Student: The target is a bacterial TenpIN family toxin from a type III toxin-antitoxin system: MAKIKLHQLTQDFYDEHSHLTEIADKNSNGNLEDKGRGYGVLMIQIKGYQFAIPLRSKMKHKENFPTKVYTQHNKQYRKGLDYTKAIIITDPRFVSHRSFKIPQDEFLKIVNSENRIIQSFEKYVNRYVQAYNTGDENILRRYQFSTLQNYHTELGCVSITNYSEQQTS

The starting design is an 80-residue minibinder: DLYDEHTEAFRLLTSALSSPKEKEILIEVFAEIWDGGKGEAAVAAVREALAQASEAGRRERKREFARRLIEKFRRKRRRQ

Predicted starting complex, target first:
């Protein structure tokens, strides 16, 4: 049975990935106790790639799996897995063996929802790929802050223009 | 390691429950057990309860155990 763990990312990860479009930086967790460690991730495999989905706080968008909904300064926020900041990990040296700890009730929500998280994240990724391949600008606009924009090759994205060029005589 | 065993015990019990409300309460139960340093004892208790069940009765035994934990938790919260 696959074991769910939340992981820390290594310093090499942060040093080598800071240039990626829309990547969450080391301090974007919002939790002061974790700033030195960065954010935790859930590792999920879909489409033959290992994705690290970061835990983040102060999310207002809906492309996430919430582990807690809370109010701060009369505004409602979500904590949980931020699908928009997912990163493909190609080298195991970027993922620490050390567990990333969160409140146990929040962690057990992830455990209880493992299949739902996998299915909803895969749907999030597939929607981007389909929108890119068909040129659906309304949907693509919704992904403007998504890290998936870094992964057109890995995700098999093919523009209509590129597809036409592949059909040479 | 104990973290993995705690998670597995939780999954075994939640798999026998169909009520989302019961699953949510069980999350709180297991979080309190773990935070109170009682995770090892809880894992052992789950294993003992299931080891005594027949193969045919394991799902019902899981359900009974989970509901007993939930009821203990509810009584404790009412007294506090």
């Amino acid at each position: 049975m696959a074991k769910i763990k939340l992981h820390q990312l290594t310093q090499d990860f942060y040093d080598e990935h800071s240039h990626l479009t829309e990547i969450a930086d080391k301090n974007s967790n919002g939790n002061l106790e974790d700033k030195g460690r960065g954010y935790g991730v859930l590792m999920i495999q879909i489409k033959g790639y290992q994705f690290a989905i970061p835990l983040r706080s102060k999310m207002k968008h809906k492309e996430n799996f919430p582990t807690k909904v809370y109010t701060q300064h009369n505004k409602q926020y979500r904590k949980g897995l931020d699908y928009t900041k997912a990163i493909i990990i190609t080298d195991p040296r970027f993922v620490s063996h050390r567990s990333f700890k969160i409140p146990q009730d929040e962690f057990l929500k992830i455990v209880n929802s493992e299949n739902r998280i996998i299915q909803s994240f895969e749907k999030y990724v597939n929607r981007y790929v389909q929108a890119y391949n068909t040129g659906d600008e309304n949907i693509l606009r919704r992904y403007q802050f998504s890290t998936l924009q870094n992964y057109h090759t890995e995700l098999g994205c093919v523009s209509i223009t590129n597809y036409s060029e592949q059909q040479t005589s | 390691d104990l973290y993995d065993e705690h998670t597995e015990a939780f999954r075994l019990l939640t798999s026998a429950l169909s009520s989302p409300k019961e699953k949510e309460i069980l999350i709180e139960v297991f979080a309190e057990i773990w935070d109170g340093g009682k995770g090892e004892a809880a894992v052992a208790a789950v294993r003992e309860a299931l080891a005594q069940a027949s193969e045919a009765g394991r799902r019902e035994r899981k359900r009974e155990f989970a509901r007993r934990l939930i009821e203990k938790f509810r009584r404790k919260r009412r007294r506090q």

Where do they meet?

Tutor: Every structure and binding outcome here is computed, and none is measured. The site is mainly the target's helix from Gln104 to Glu114, with neighbouring loop residues. The binder's first helix presents Tyr3, Thr7, Phe10 and Arg11, and its second Ile27, Ala31 and Trp34. Each candidate is compared with the parent, the best design so far.

Student: The binder's Thr14, in helix 1, grazes the target's Asn112. Does T14I help or hurt?

Tutor: It hurts predicted binding badly, leaving no reliable pose. A larger, nonpolar side chain may fit poorly beside that amide.

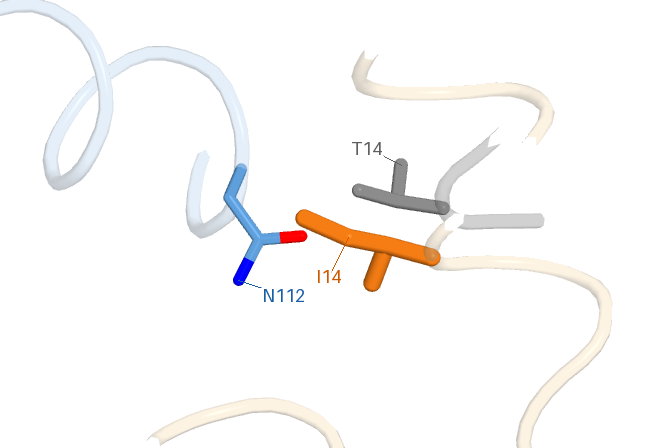
T14I near Asn112, with the old side chain gray, the new one orange and target residues blue. The close-ups each come from a single predicted structure, whose polar contacts are dashed; some don't hold up in repeat predictions, and the text doesn't count them.

Student: Ala49, in binder helix 3, has no steady target contact. Is A49V enhancing, neutral or detrimental?

Tutor: Enhancing, in the prediction, so it becomes the parent. Val49 also stays off the target, but the binder's Tyr3 gains packing against Lys101 and Gln104, and Thr7 against Phe107, while Asp4 loses its salt bridge to the target's Lys3. Perhaps altered internal packing reseats helix 1.

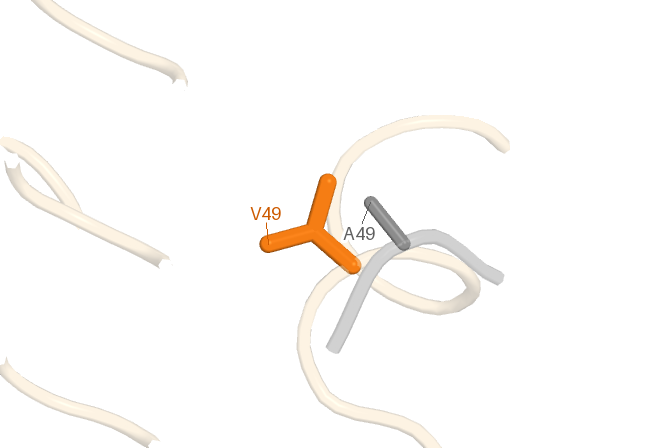
A49V, with no target residue close enough to draw.

Student: In binder helix 1, His6 hydrogen-bonds to Gln104, and Phe10 lies against Leu108, Val111 and Asn112. Is H6F/F10L a better binder?

Tutor: No, it is predicted to be far poorer. Phe6 meets Leu108 without the hydrogen bond, and Leu10 misses Val111. The binder's Thr14 gains a hydrogen bond to Asn112, but Tyr3, Thr7 and Lys23 lose contacts. Either mutation could be responsible.

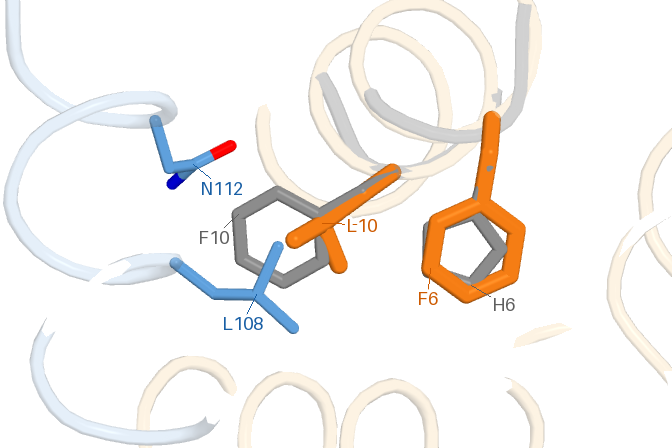
H6F/F10L near Leu108 and Asn112, with the old binder laid onto the new pose.

Student: In binder helix 2, Ala31 touches Gln104 and Asp105, and Trp34 rests on Gln104. Does A31Y/W34Y help or hurt?

Tutor: It hurts greatly in the model, with no convincing complex. Tyrosine may crowd alanine's space or cover less than tryptophan.

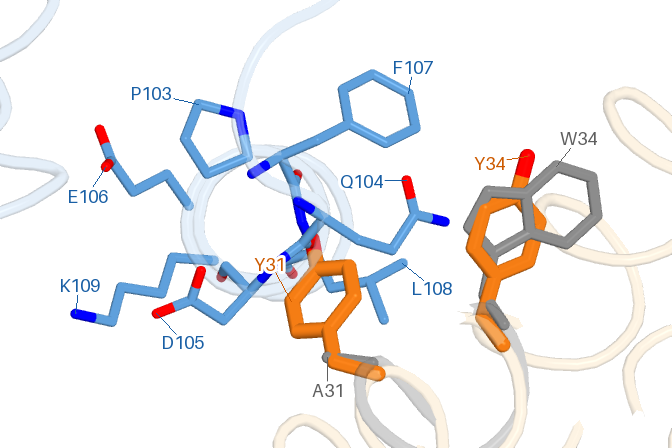
A31Y/W34Y laid onto the parent's pose, near Gln104, Asp105 and Leu108.

Student: The binder's Arg11 touches Val111 and forms a salt bridge with Glu114. Its Ile27 contacts Asp105, Leu108, Lys109 and Asn112. How would you classify R11A/I27V?

Tutor: As strongly detrimental to predicted affinity, with no dependable pose. Removing a charge and trimming a hydrophobic side chain could both contribute.

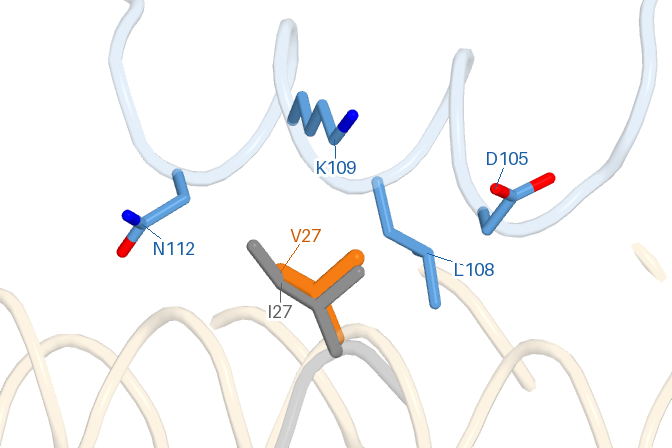
I27V laid onto the parent's pose, near Asp105, Leu108, Lys109 and Asn112.

Student: F10M/R11G replaces the binder's ring on Leu108 and Val111 and its partner for Glu114. Does it beat the parent?

Tutor: No, it is expected to bind far worse, and its placement is uncertain. Methionine lacks a flat, rigid face, while glycine drops the charge and may loosen the helix.

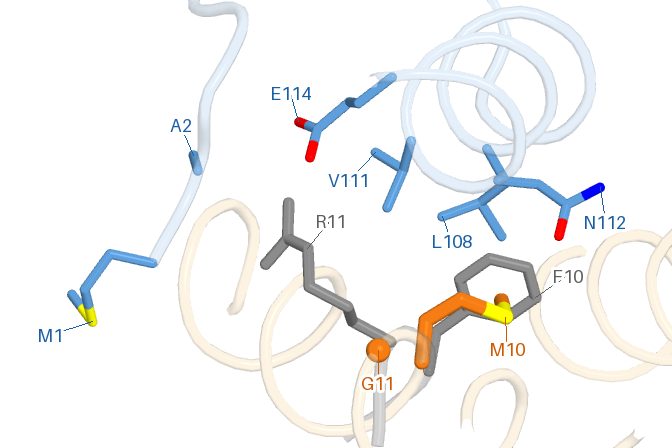
F10M/R11G laid onto the parent's pose, near Leu108, Val111 and Glu114.

Student: The binder's Thr14 still skims Asn112. Does T14I help or hurt with Val49 present?

Tutor: It hurts severely, by prediction, and no clear pose emerges. Val49 apparently does nothing to accommodate isoleucine.

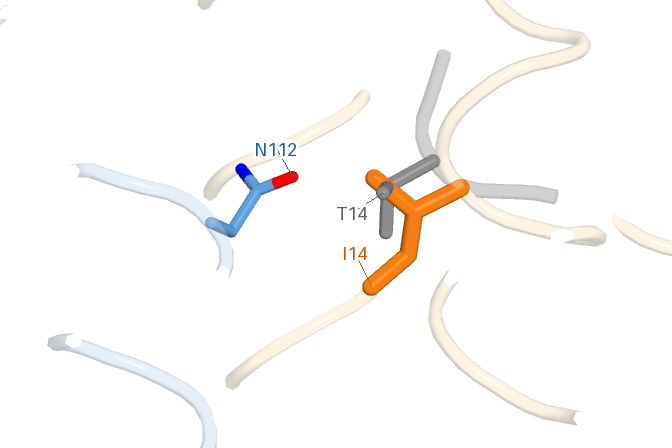
T14I beside the target's Asn112.

Student: What is the effect of F10L alone, where the binder's ring covers Leu108, Val111 and Asn112?

Tutor: Strongly detrimental to modelled binding, with no trustworthy pose. This isolates position 10: being hydrophobic seems insufficient without phenylalanine's breadth.

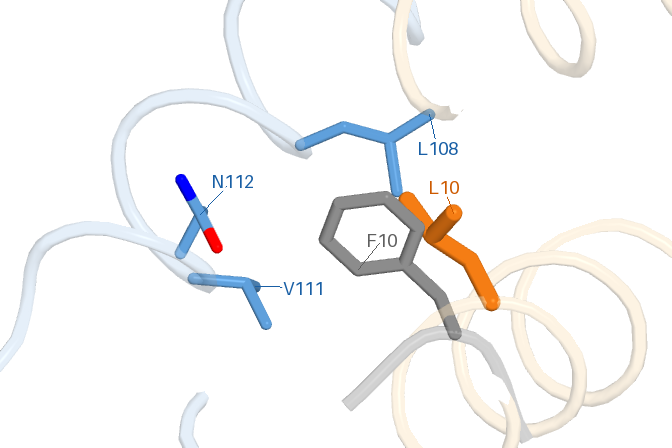
F10L near Leu108, Val111 and Asn112.

Student: Is R11H a better binder, given that the binder's Arg11 reaches Val111 and Glu114?

Tutor: No, it is predicted to be poorer. His11 touches the target's Met1 and Val111, but the Glu114 salt bridge goes, probably because histidine is shorter and mostly uncharged. A new bridge from the binder's Asp1 to Lys101 does not compensate.

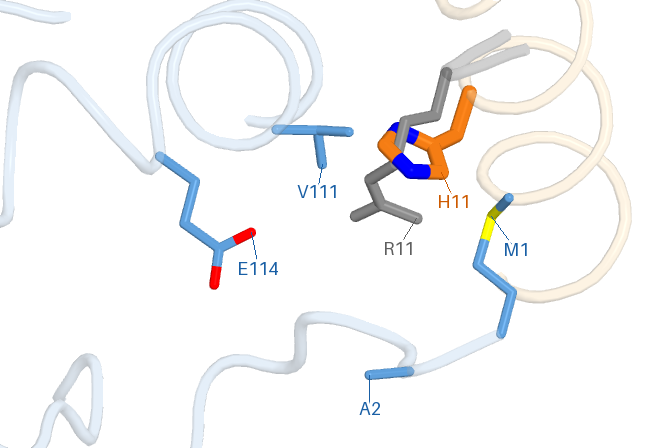
R11H near the target's Met1, Ala2, Val111 and Glu114.

Student: The binder's Tyr3 lies against Lys101, Gln104 and Phe107, hydrogen-bonding to Gln104. Phe10 still covers Leu108, Val111 and Asn112. Does Y3F/F10Y help or hurt?

Tutor: It hurts computed binding heavily, and the pose is unresolved. Position 3 loses a hydroxyl, while position 10 adds one at a largely nonpolar patch. Either might be costly.

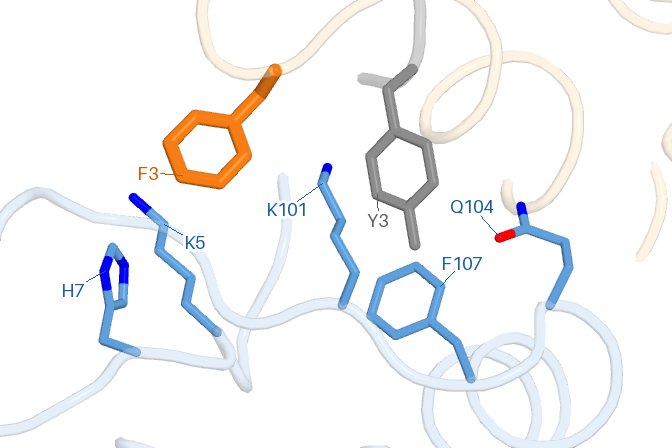
Y3F laid onto the parent's pose, near Lys101, Gln104 and Phe107.

Student: The binder's Trp34 leans on Gln104. How does W34K classify?

Tutor: As very detrimental in the prediction, without a credible pose. Flexible lysine probably cannot replace the broad ring, and its charge may be unwelcome near a lysine-rich site.

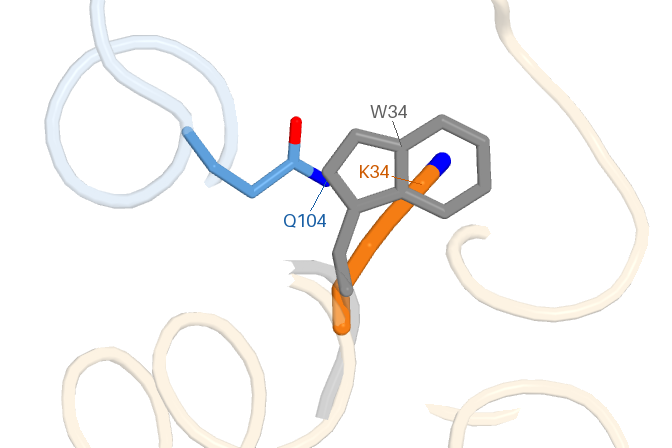
W34K beside the target's Gln104.

Student: Arg74, in binder helix 4, makes no lasting target contact. Is R74L a better binder?

Tutor: Yes, it is predicted to be better, and it becomes the parent. Leu74 stays off the target, while the binder's Asp1 gains a salt bridge to Lys101. That bridge also appears with R11H, so it is an incomplete explanation. Less positive charge might suit this site.

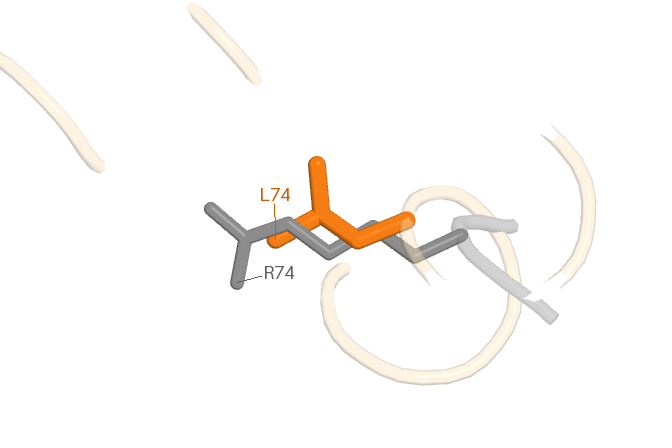
R74L, with no target residue within drawing range.

Student: The binder's Ile27 now sits against Leu108, Lys109 and Asn112. Does I27F help or hurt?

Tutor: It hurts predicted binding sharply, giving no settled pose. The ring may be the wrong shape for a space that suits isoleucine.

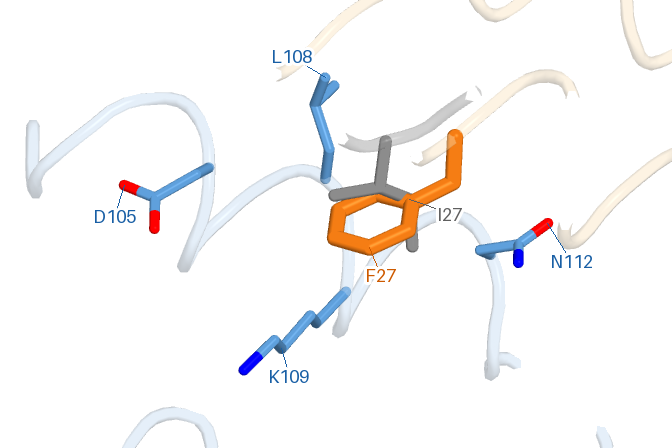
I27F near Asp105, Leu108, Lys109 and Asn112.

Student: The binder's Thr7 hydrogen-bonds to Gln104 and touches Phe107. Is T7V enhancing, neutral or detrimental?

Tutor: Neutral for predicted affinity, so the parent stays. Val7 loses the hydrogen bond but contacts Phe107 and Leu108, and the binder's Tyr3 gains a backbone-mediated hydrogen bond with Gln104. Valine's similar shape plausibly permits an even trade.

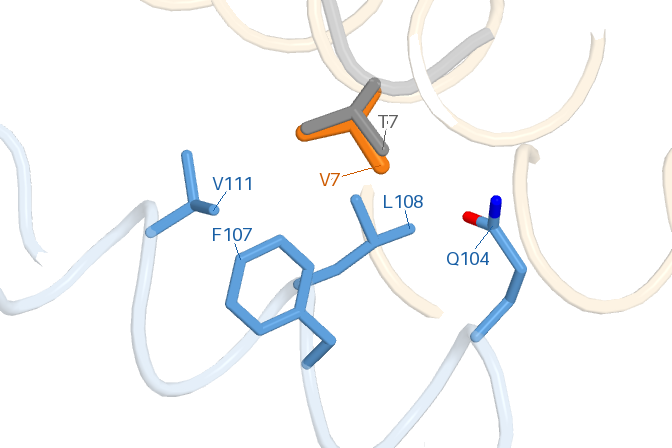
T7V near Gln104, Phe107, Leu108 and Val111.

Student: In this parent, Thr14 has no steady target contact. Is T14I an improvement here?

Tutor: No, it is modelled as far poorer, again without a reliable pose. Direct contacts do not explain this sensitivity.

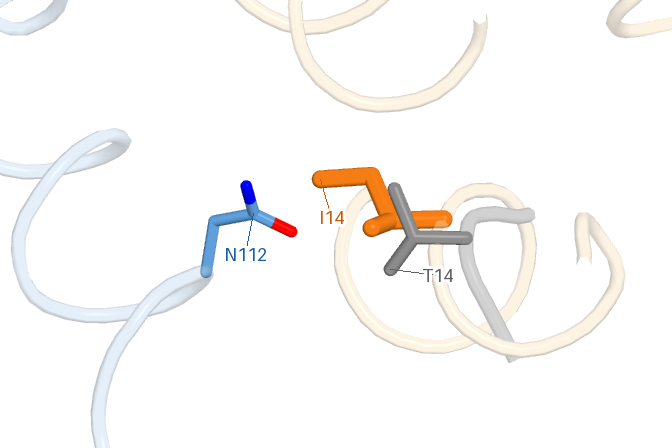
T14I laid onto the parent's pose, beside Asn112.

Student: The binder's Tyr3 contacts Lys101, Gln104 and Phe107 and now hydrogen-bonds to the backbone of Ile102. Arg11 only brushes the target's Met1, Lys3, Ile4 and Val111. Does Y3F/R11Y help or hurt?

Tutor: It hurts greatly in the prediction, with no convincing placement. Both candidates containing Y3F fare badly, suggesting the hydroxyl matters, but each carries another mutation that could be responsible.

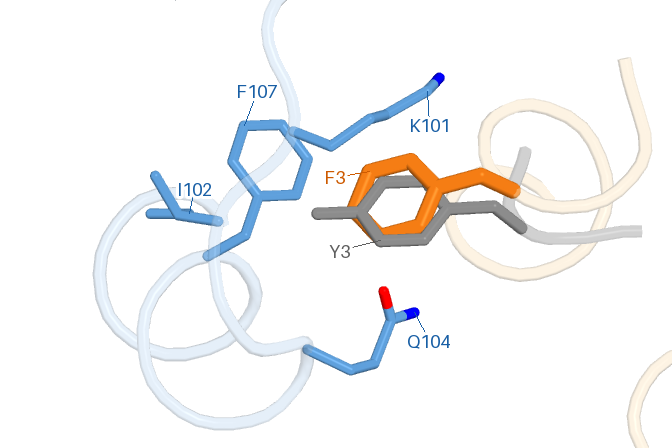
Y3F near Lys101, Ile102, Gln104 and Phe107.

Student: Neither Leu50, in binder helix 3, nor Gly57, in a binder loop, steadily touches the target. How would you classify L50V/G57N?

Tutor: As enhancing predicted affinity, making it the new parent. Neither new residue contacts the target steadily, so the interface offers no explanation. One or both may subtly adjust the fold.

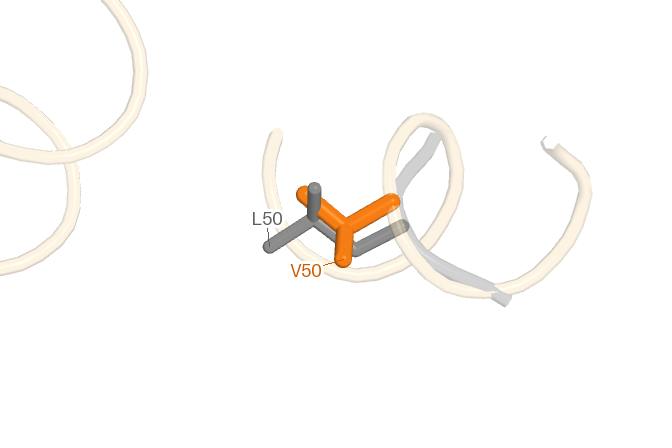
L50V, with no target residue near enough to show.

Student: The binder's Thr7 hydrogen-bonds to Gln104 and meets Phe107 and Leu108, while Ile27 lies against Leu108, Lys109 and Asn112. Is T7L/I27Y a better binder?

Tutor: No, it is expected to be far poorer, with no dependable pose. Both side chains grow and may crowd the target helix. The result resembles I27F, so Leu7's share is unclear.

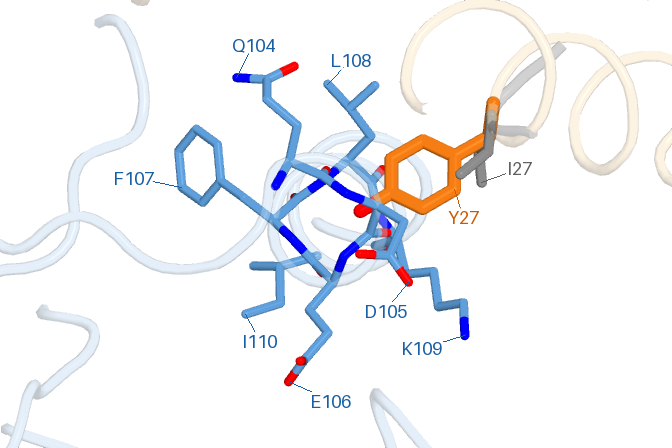
I27Y laid onto the parent's pose, near Asp105, Leu108 and Lys109.

Student: Which design is best overall?

Tutor: The one carrying A49V/L50V/G57N/R74L, with a confidently modelled interface and far better predicted binding than the start: DLYDEHTEAFRLLTSALSSPKEKEILIEVFAEIWDGGKGEAAVAAVREVVAQASEANRRERKREFARRLIEKFLRKRRRQ

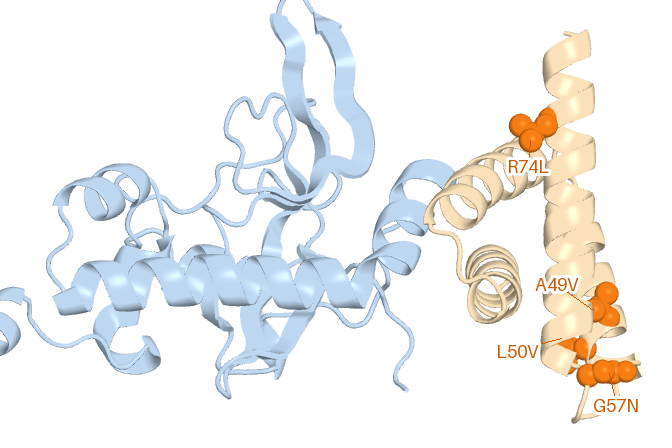
The final complex, with the target pale blue, the binder pale orange and side chains that differ from the start as orange spheres.

Student: So what does this target want from a binder?

Tutor: The predictions favor keeping the original contact residues on helices 1 and 2. The binder's Phe10 supplies a broad ring over Leu108 and Val111, Ile27 a branched aliphatic side chain beside Leu108 and Lys109, and Trp34 a large ring on Gln104. Position 7 accepts a small branched residue, threonine or valine, against Phe107.

Around these, the binder's Tyr3 hydrogen-bonds to the Ile102 backbone, His6 engages Gln104, and little Ala31 fits against Asp105, though none of these positions is tested alone. Arg11 offers a long, positive side chain to Glu114, and Asp1 a negative one to Lys101.

The predictions disfavor isoleucine at binder position 14, aromatic rings at 27, leucine at 10, histidine at 11 and lysine at 34. Every predicted gain comes from positions without steady target contact, so they favor preserving the binding face and refining the scaffold behind it.